Design review: a minibinder for a bacterial short-chain dehydrogenase/reductase

The target is a short-chain dehydrogenase/reductase (SDR) from Bacteria.

Target sequence: MTASMQGKTVLITGANSGIGRETAVALARAGATVVLTSRDPDKGEQAAADIRQRSGADVALMPLDLASFPSIRAHADDFLQRYDKLHVLINNAGLILTERTETEQGFETTFGVNHLGHFLLTQLLLDRIKASAPARIVNVASAAHRFARGGLDFNDLQLTNSYGGMQAYGRSKLANIYFTRELARRLEGSGVTVNALHPGSVATGFAHDGDVRAPFSWLWTLAKPFLRSPEKGAQTSIFVASSPELDGVTGKYFADSKETQPTSVAQDDEAARRLWTASEELIAQAGA

Starting binder, 63 residues: LADLPYNKFTRLGLVAIVRIGVDEIDARGDEDADELLDALEEIFDIAEELRRASGDNDNRLPF

This is the structural model for those sequences.
Amino acid sequence: MTASMQGKTVLITGANSGIGRETAVALARAGATVVLTSRDPDKGEQAAADIRQRSGADVALMPLDLASFPSIRAHADDFLQRYDKLHVLINNAGLILTERTETEQGFETTFGVNHLGHFLLTQLLLDRIKASAPARIVNVASAAHRFARGGLDFNDLQLTNSYGGMQAYGRSKLANIYFTRELARRLEGSGVTVNALHPGSVATGFAHDGDVRAPFSWLWTLAKPFLRSPEKGAQTSIFVASSPELDGVTGKYFADSKETQPTSVAQDDEAARRLWTASEELIAQAGA
Amino acid sequence: LADLPYNKFTRLGLVAIVRIGVDEIDARGDEDADELLDALEEIFDIAEELRRASGDNDNRLPF
Repeated sequence: MTASMQGKTVLITGANSGIGRETAVALARAGATVVLTSRDPDKGEQAAADIRQRSGADVALMPLDLASFPSIRAHADDFLQRYDKLHVLINNAGLILTERTETEQGFETTFGVNHLGHFLLTQLLLDRIKASAPARIVNVASAAHRFARGGLDFNDLQLTNSYGGMQAYGRSKLANIYFTRELARRLEGSGVTVNALHPGSVATGFAHDGDVRAPFSWLWTLAKPFLRSPEKGAQTSIFVASSPELDGVTGKYFADSKETQPTSVAQDDEAARRLWTASEELIAQAGA
Repeated sequence: LADLPYNKFTRLGLVAIVRIGVDEIDARGDEDADELLDALEEIFDIAEELRRASGDNDNRLPF
């Protein structure tokens, strides 16, 4: 049973599709004032219409491009002008890029979007979140953080020396867990909790079974039943965002709506503090 | 490879195996999974090699 969200304002990044859209439906049904973000205005409006129809509630859509510090600052300024409260921030947006690209500010894009963009957004909204306590910050990570077995390379956070898509993604999801742990420590006593989660392997926007004549394409048909629907994938996000069981629970990692443990590397709080400082420096150097 | 041509479902199938595999490792809390993680990462690299060889320029994977 989803707890009442009546009187609560929720901001969800990347809510135009997938887990973010389904999370928005559930929280809006529970009575929250839900604000969605989308980089693509057409997909955003389509998602907002779907969420309104399925929830029976009105929802707001605001533009946000997490690859763009000016976009993040404009979004945060606009949000703070429109809304007096922010009870739940769900840092849900993410991407996997299999070839190295850079953001406008020169950051490797997966790190820039999945970590630095959410770091900056959260920092800009943090005073409002604290003033709205009891409040929650929810960071969508991934089991893929387990690929970052040696942690982060603080001499090359940007993967300029070599790049692999899964390594970049895994490291960005490890960064989400570090951010969760360090922010939770910094917010001790504030009435704001910070938790990370792994939503599972979620099937996204699919056509039929594929053309089975291509090499290994039959693996997609075989694997597809083991992927979660977006509705099921959203359950942990809904739980972490809304459950009274988690009042006062902070700095933790969840899967299948249960507290669990990330890697031992992800629990290295010295690395989490170091990432925080490095992130502040990177944002300051980019003129943010 | 077989006589079958590449398509996006070749990539999605291989990547799905990687995601399902790492999810199972995470669910079990298995800290001693380096060989399995190496194999999953190699499967991911194969999917991306096949994509490049086919001329498929889609840099993004579904989340």

Structures and verdicts alike come from computed predictions of the interface, not from measured affinities.

The first candidate carries P5W/E31S/E48T. In the parent sequence, P5 lies in the binder's N-terminal loop, just reaching the target's R213, A214 and P215. E31, in the loop between the helices, pairs its charge with target R146 and hydrogen-bonds to the backbone of S264. E48, on helix 2, hydrogen-bonds to target T98 and packs against it. The P5W/E31S/E48T variant showed strongly reduced predicted binding to the target, so the parent sequence stays. The model cannot place the new side chains with confidence, so contacts do not explain the loss.

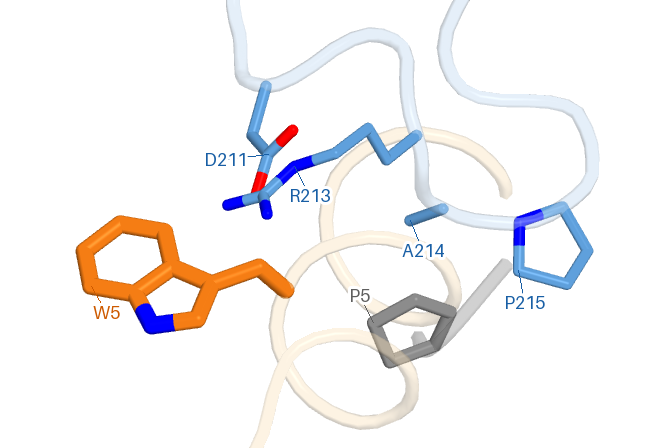
P5W, with the old side chain in gray, the new one in orange and target residues D211, R213, A214 and P215 in blue; the variant is laid onto the parent's pose. Each close-up shows one of several predicted models, with close polar atoms joined by dashes; the description keeps to bonds found in a majority of the models.

The next candidate carries G13F/V18I/L61I. G13 and V18 are on helix 1: G13 grazes target L219 and W220, while V18 packs on target F147. L61, in the C-terminal loop, shares a backbone-to-backbone hydrogen bond with target I96 and packs on I96 and T98. Looking at G13F/V18I/L61I, the predicted binding verdict is heavily unfavorable, and the parent sequence is kept. F13 now packs on A223 and I61 keeps every contact of L61, but I18 only brushes F147 and M166. Nearby, T10, L14 and A16 lose packing, perhaps because phenylalanine is so much bulkier than glycine.

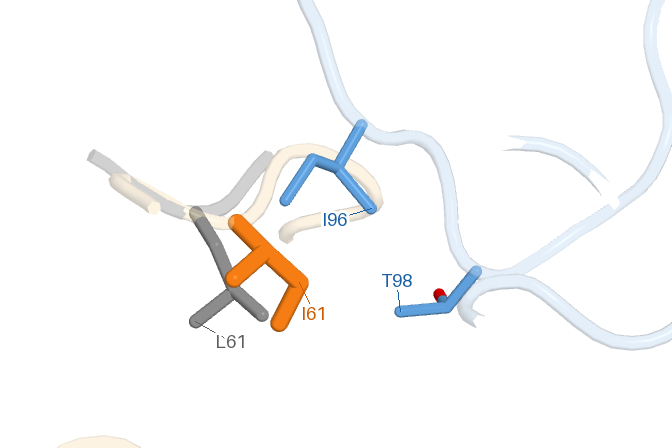
L61I beside target residues I96 and T98.

N7I/R60F/F63Y comes next, again on the starting design. N7, in the N-terminal loop, hydrogen-bonds to the backbone of target D211. R60, in the C-terminal loop, packs on target L97 but sits near the like charge of R39. F63, the last residue, packs on target Y169. N7I/R60F/F63Y appears strongly detrimental to predicted binding, and the parent sequence does not change. I7 finds no steady partner, F60 hardly meets I96, and Y63 only skims Y169 and V202. Isoleucine's side chain cannot hydrogen-bond, which may be part of the cost.

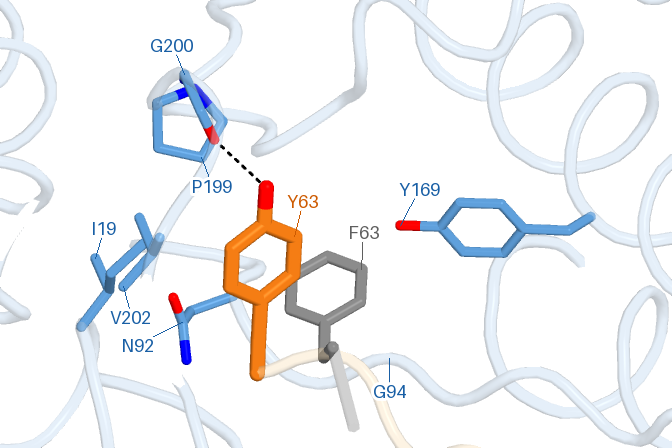
F63Y near target residues I19, N92, G94, Y169, P199, G200 and V202.

The candidate L1R/D23T/F44W follows. L1, at the N-terminus, has no steady contact. D23, on helix 1, hydrogen-bonds to target H198 and S201 and packs on G200. F44, on helix 2, packs on target T98, G165 and M166. It would seem that L1R/D23T/F44W leaves predicted affinity for the target about where it was, so none of the three is carried forward. R1 is as idle as L1. T23 loses H198 but keeps S201 and G200, and W44 keeps all of F44's packing while adding I96. A likely reason for the tie is that each contacting residue keeps its character, polar at 23 and aromatic at 44.

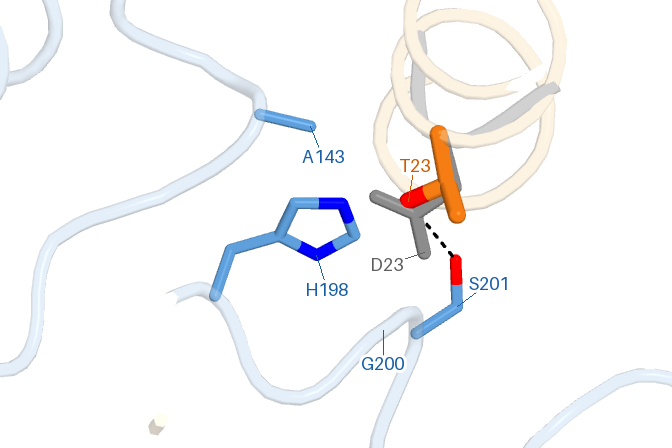
D23T among target residues A143, H198, G200 and S201.

R19F/D26E/F63Y is tried on the same starting design. R19, on helix 1, packs on target S201 and hydrogen-bonds to it through its own backbone. D26, further along that helix, forms a salt bridge with target R146, hydrogen-bonds to Y253 and packs on A143. F63 packs on Y169. The R19F/D26E/F63Y variant showed improved predicted binding to the target, and all three mutations enter the parent sequence. F19 packs on I96, M166 and Y169 while keeping the backbone bond to S201. E26 keeps D26's contacts and adds packing on Y253, and Y63 moves to I96. A nonpolar ring at 19 probably suits this largely nonpolar patch better than a charged arginine, though the trial does not separate the three.

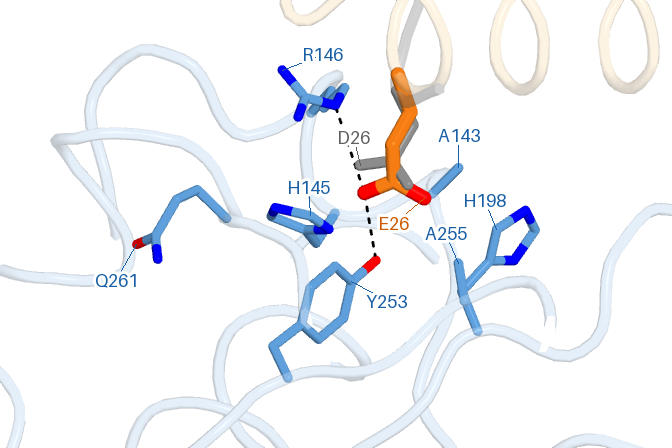
D26E with target residues A143, H145, R146, H198, Y253, A255 and Q261.

On this new parent sequence, the next candidate is L4M/V18E/L37I. L4, in the N-terminal loop, lightly touches target F216. V18 packs on F147 from helix 1, and L37 packs on F147 and R149 from helix 2. Looking at L4M/V18E/L37I, the predicted binding verdict is heavily unfavorable, and the parent sequence stands. None of the new side chains is placed with confidence, so the contacts offer no account, though a charged glutamate facing nonpolar F147 is a plausible burden.

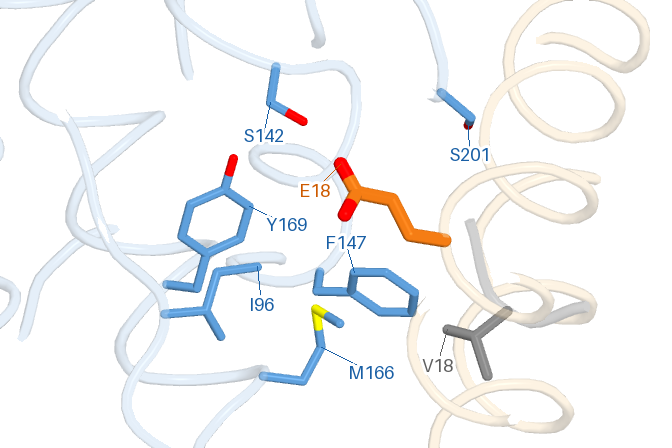
V18E laid onto the parent's pose, with target residues I96, S142, F147, M166, Y169 and S201.

P5I/D34Y/E48L is next. P5 now packs on target P215. D34, at the start of helix 2, hydrogen-bonds to R149 through its backbone, and E48 still hydrogen-bonds to T98 and packs on it. P5I/D34Y/E48L appears strongly detrimental to predicted binding, so the parent sequence is unchanged. I5 scarcely reaches A214. Y34 keeps the backbone bond and adds packing on R149, whereas L48 packs on T98 without the hydrogen bond, which a leucine side chain cannot make. Binder R51 also loses its salt bridge with target E99.

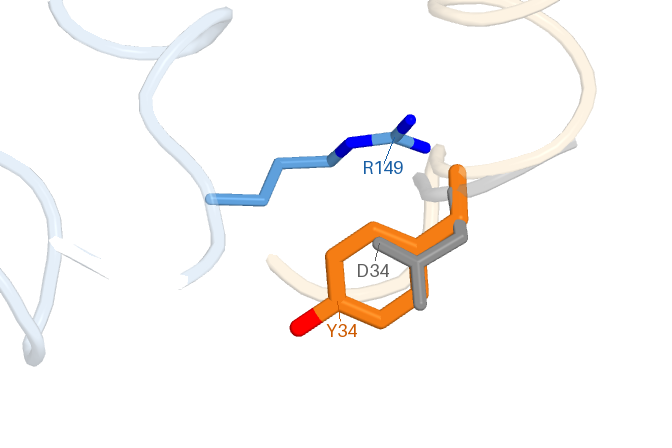
D34Y against target residue R149.

The candidate L37F/F44L/L61I changes three nonpolar residues. L37 packs on target F147 and R149, F44 on T98, G165 and M166, and L61 on I96 and T98, with its backbone bonded to that of I96. It would seem that L37F/F44L/L61I leaves predicted affinity for the target much lower, and the parent sequence is retained. F37 gains packing on R146 and I61 matches L61, but L44 keeps only M166. The smaller, non-aromatic leucine probably covers less of the surface at 44. Binder D23 also loses its bond to H198.

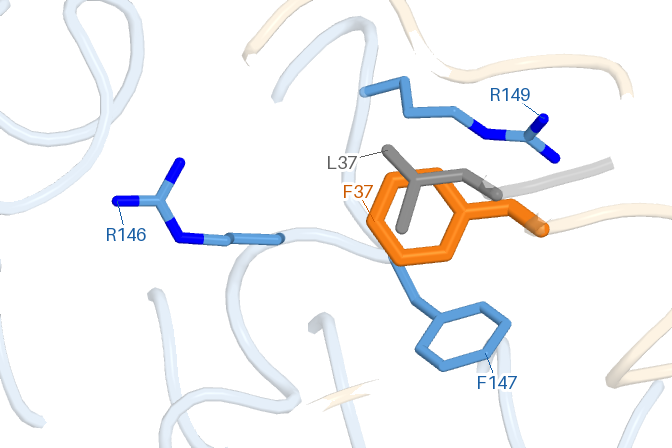
L37F against target residues R146, F147 and R149.

V18A/E24A/Y63F follows. V18 packs on target F147, E24 on helix 1 has no steady contact, and Y63 packs on I96. The V18A/E24A/Y63F variant showed improved predicted binding to the target, and all three mutations join the parent sequence. A18 only grazes F147 and M166, and A24 touches nothing steadily. F63 shifts to A203, W220 and L227, a largely nonpolar setting that may suit a ring without tyrosine's hydroxyl. Binder E26 also gains packing on H198. Which mutation matters most is not resolved.

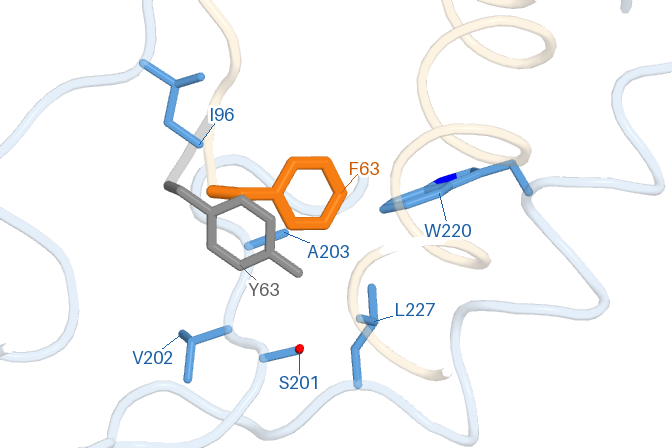
Y63F among target residues I96, S201, V202, A203, W220 and L227.

R11Y/F19Y/E48D is built on that updated parent sequence. R11, on helix 1, hydrogen-bonds to target T98. F19 packs on I96, M166 and Y169, with a backbone bond to S201, and E48 bonds to and packs on T98. Looking at R11Y/F19Y/E48D, the predicted binding verdict is heavily unfavorable, and nothing is carried forward. Y11 and D48 barely meet T98. Y19 keeps the backbone bond but packs only on S201, perhaps because its added hydroxyl is less at home in the nonpolar patch.

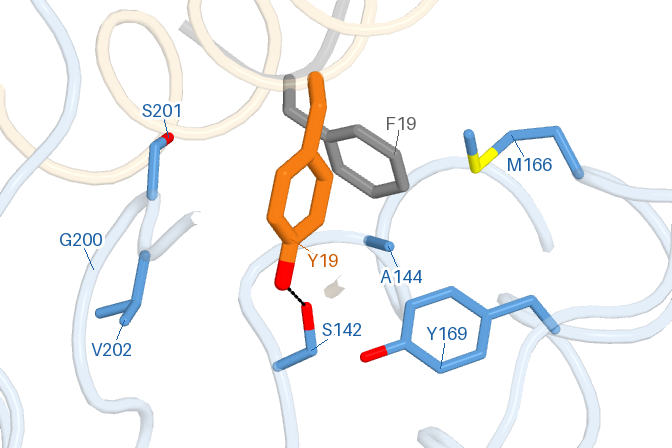
F19Y with target residues S142, A144, M166, Y169, G200, S201 and V202.

The next candidate is F9M/E26W/R51Y. F9, on helix 1, packs on target S217 and W220. E26 holds its salt bridge with R146, its hydrogen bond to Y253 and packing that includes A143 and H198. R51, on helix 2, forms a salt bridge with E99. F9M/E26W/R51Y appears strongly detrimental to predicted binding, and the parent sequence remains. M9 keeps both partners and adds G210. W26 spreads over A143, H145, H198, Q261, P262 and T263, while Y51 packs on T98 and E99. Despite the added packing, two salt bridges are gone, since neither tryptophan nor tyrosine brings the needed charge.

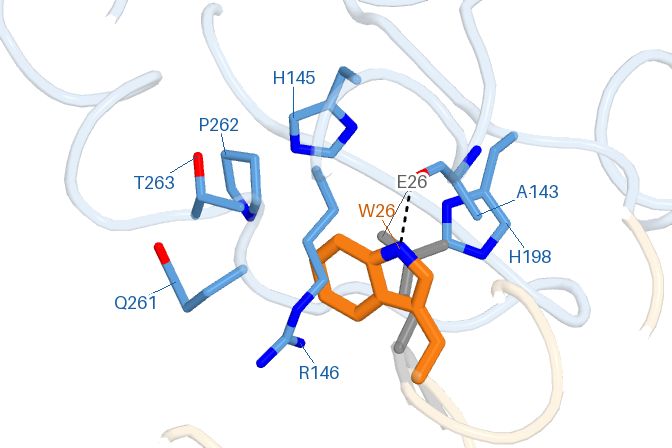
E26W with target residues A143, H145, R146, H198, Q261, P262 and T263.

K8P/L40F/N59D comes next. K8, on helix 1, forms a salt bridge with target D209. L40, on helix 2, packs on F147. N59, in the C-terminal loop, packs on L97 and E99 and makes several hydrogen bonds with T98 and E99, through both backbone and side chain. It would seem that K8P/L40F/N59D leaves predicted affinity for the target much lower, so the parent sequence holds. P8 has no steady contact, and F40 still packs on F147. D59 keeps only its side-chain bonds to the backbone of T98 and E99, and its negative charge near acidic E99 is a likely drawback.

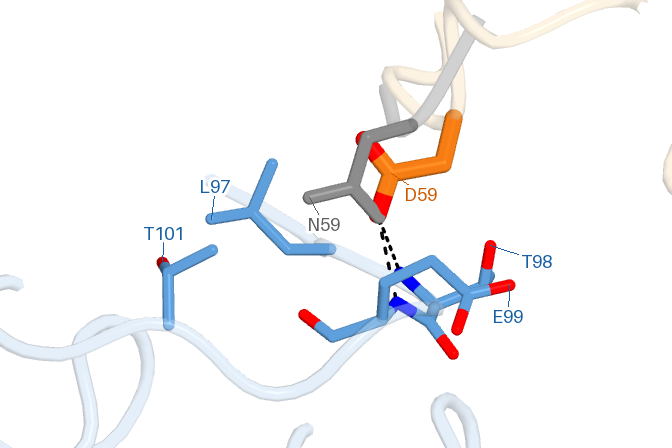
N59D near target residues L97, T98, E99 and T101.

L4R/E26N/E31F is tried next. L4 packs on target F216. E26 makes its salt bridge with R146, its bond to Y253 and its packing, and E31 packs on T263 and hydrogen-bonds to the backbone of S264. The L4R/E26N/E31F variant showed plainly reduced predicted binding to the target, and the parent sequence stays. R4 hardly touches F216, and F31 has no steady contact. N26 still hydrogen-bonds to R146 and Y253, but it is neutral, so the charge pairing with R146 is lost, a probable contributor.

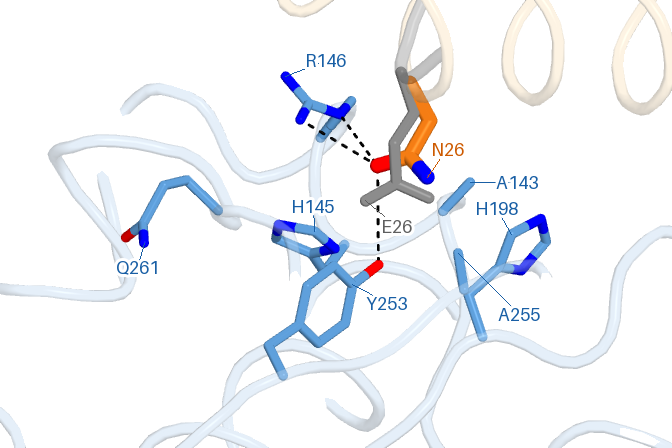
E26N with target residues A143, H145, R146, H198, Y253, A255 and Q261.

The candidate N7V/E48Q/F63M follows. N7 now only grazes target A214 and P215, E48 bonds to and packs on T98, and F63 packs on A203, W220 and L227. Looking at N7V/E48Q/F63M, the predicted binding verdict is heavily unfavorable, and the parent sequence is left as it was. V7 has no steady contact, Q48 packs on T98 without the hydrogen bond, and M63 swings to I96 and Y169. Methionine lacks an aromatic ring, which may weaken the fit at the C-terminus.

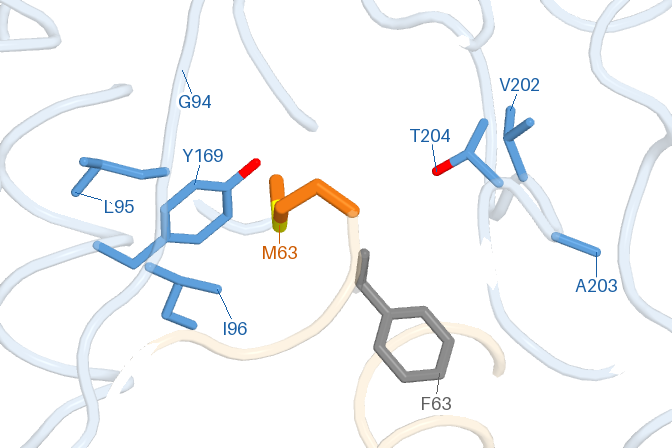
F63M with target residues G94, L95, I96, Y169, V202, A203 and T204.

The best design is therefore the parent sequence that emerged from V18A/E24A/Y63F. It differs from the start by V18A, R19F, E24A and D26E, with F63 back to its original residue, and it is predicted to bind far better than the start.

Final binder: LADLPYNKFTRLGLVAIAFIGVDAIEARGDEDADELLDALEEIFDIAEELRRASGDNDNRLPF

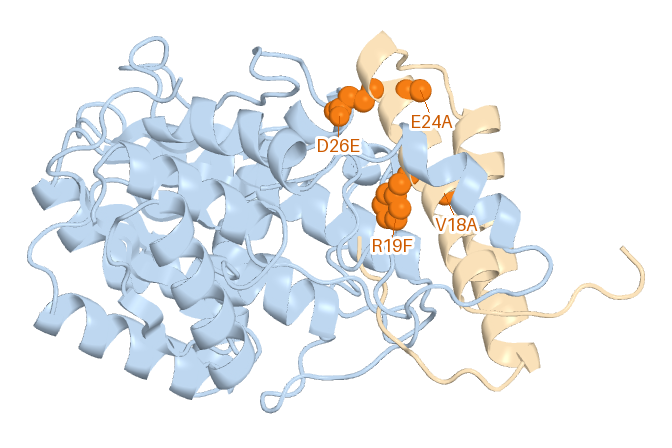
The whole final complex, target in pale blue and binder in pale orange, with the changed side chains V18A, R19F, E24A and D26E as orange spheres.

For this target, the predictions favor a nonpolar ring at binder position 19, over target I96, M166 and Y169: phenylalanine arrives in a gain, while tyrosine appears in a loss. Position 26 favors an acid that can pair with target R146 and reach Y253. Glutamate came in with a gain, and both neutral replacements came with losses. Position 18 tolerates small alanine, while isoleucine and glutamate both sat in losing sets. Position 44 favors a large aromatic over target T98 and M166.

Around target T98 and E99, the safest reading is to keep what is there: E48, R51 and N59. At 48, threonine, leucine, aspartate and glutamine all came with losses, which hints that both the length and the charge of glutamate count. Position 63 is less settled. Phenylalanine is in the best design and methionine came with a loss, but tyrosine appeared in both a gain and a loss.

The predictions advise against giving up charges that face target R146, E99 or D209, and against placing a new charge opposite F147. They also give no support for altering P5, N7 or L37, where each replacement tried came with a loss. Because mutations were always tested in threes, these are leanings for each position, not isolated effects.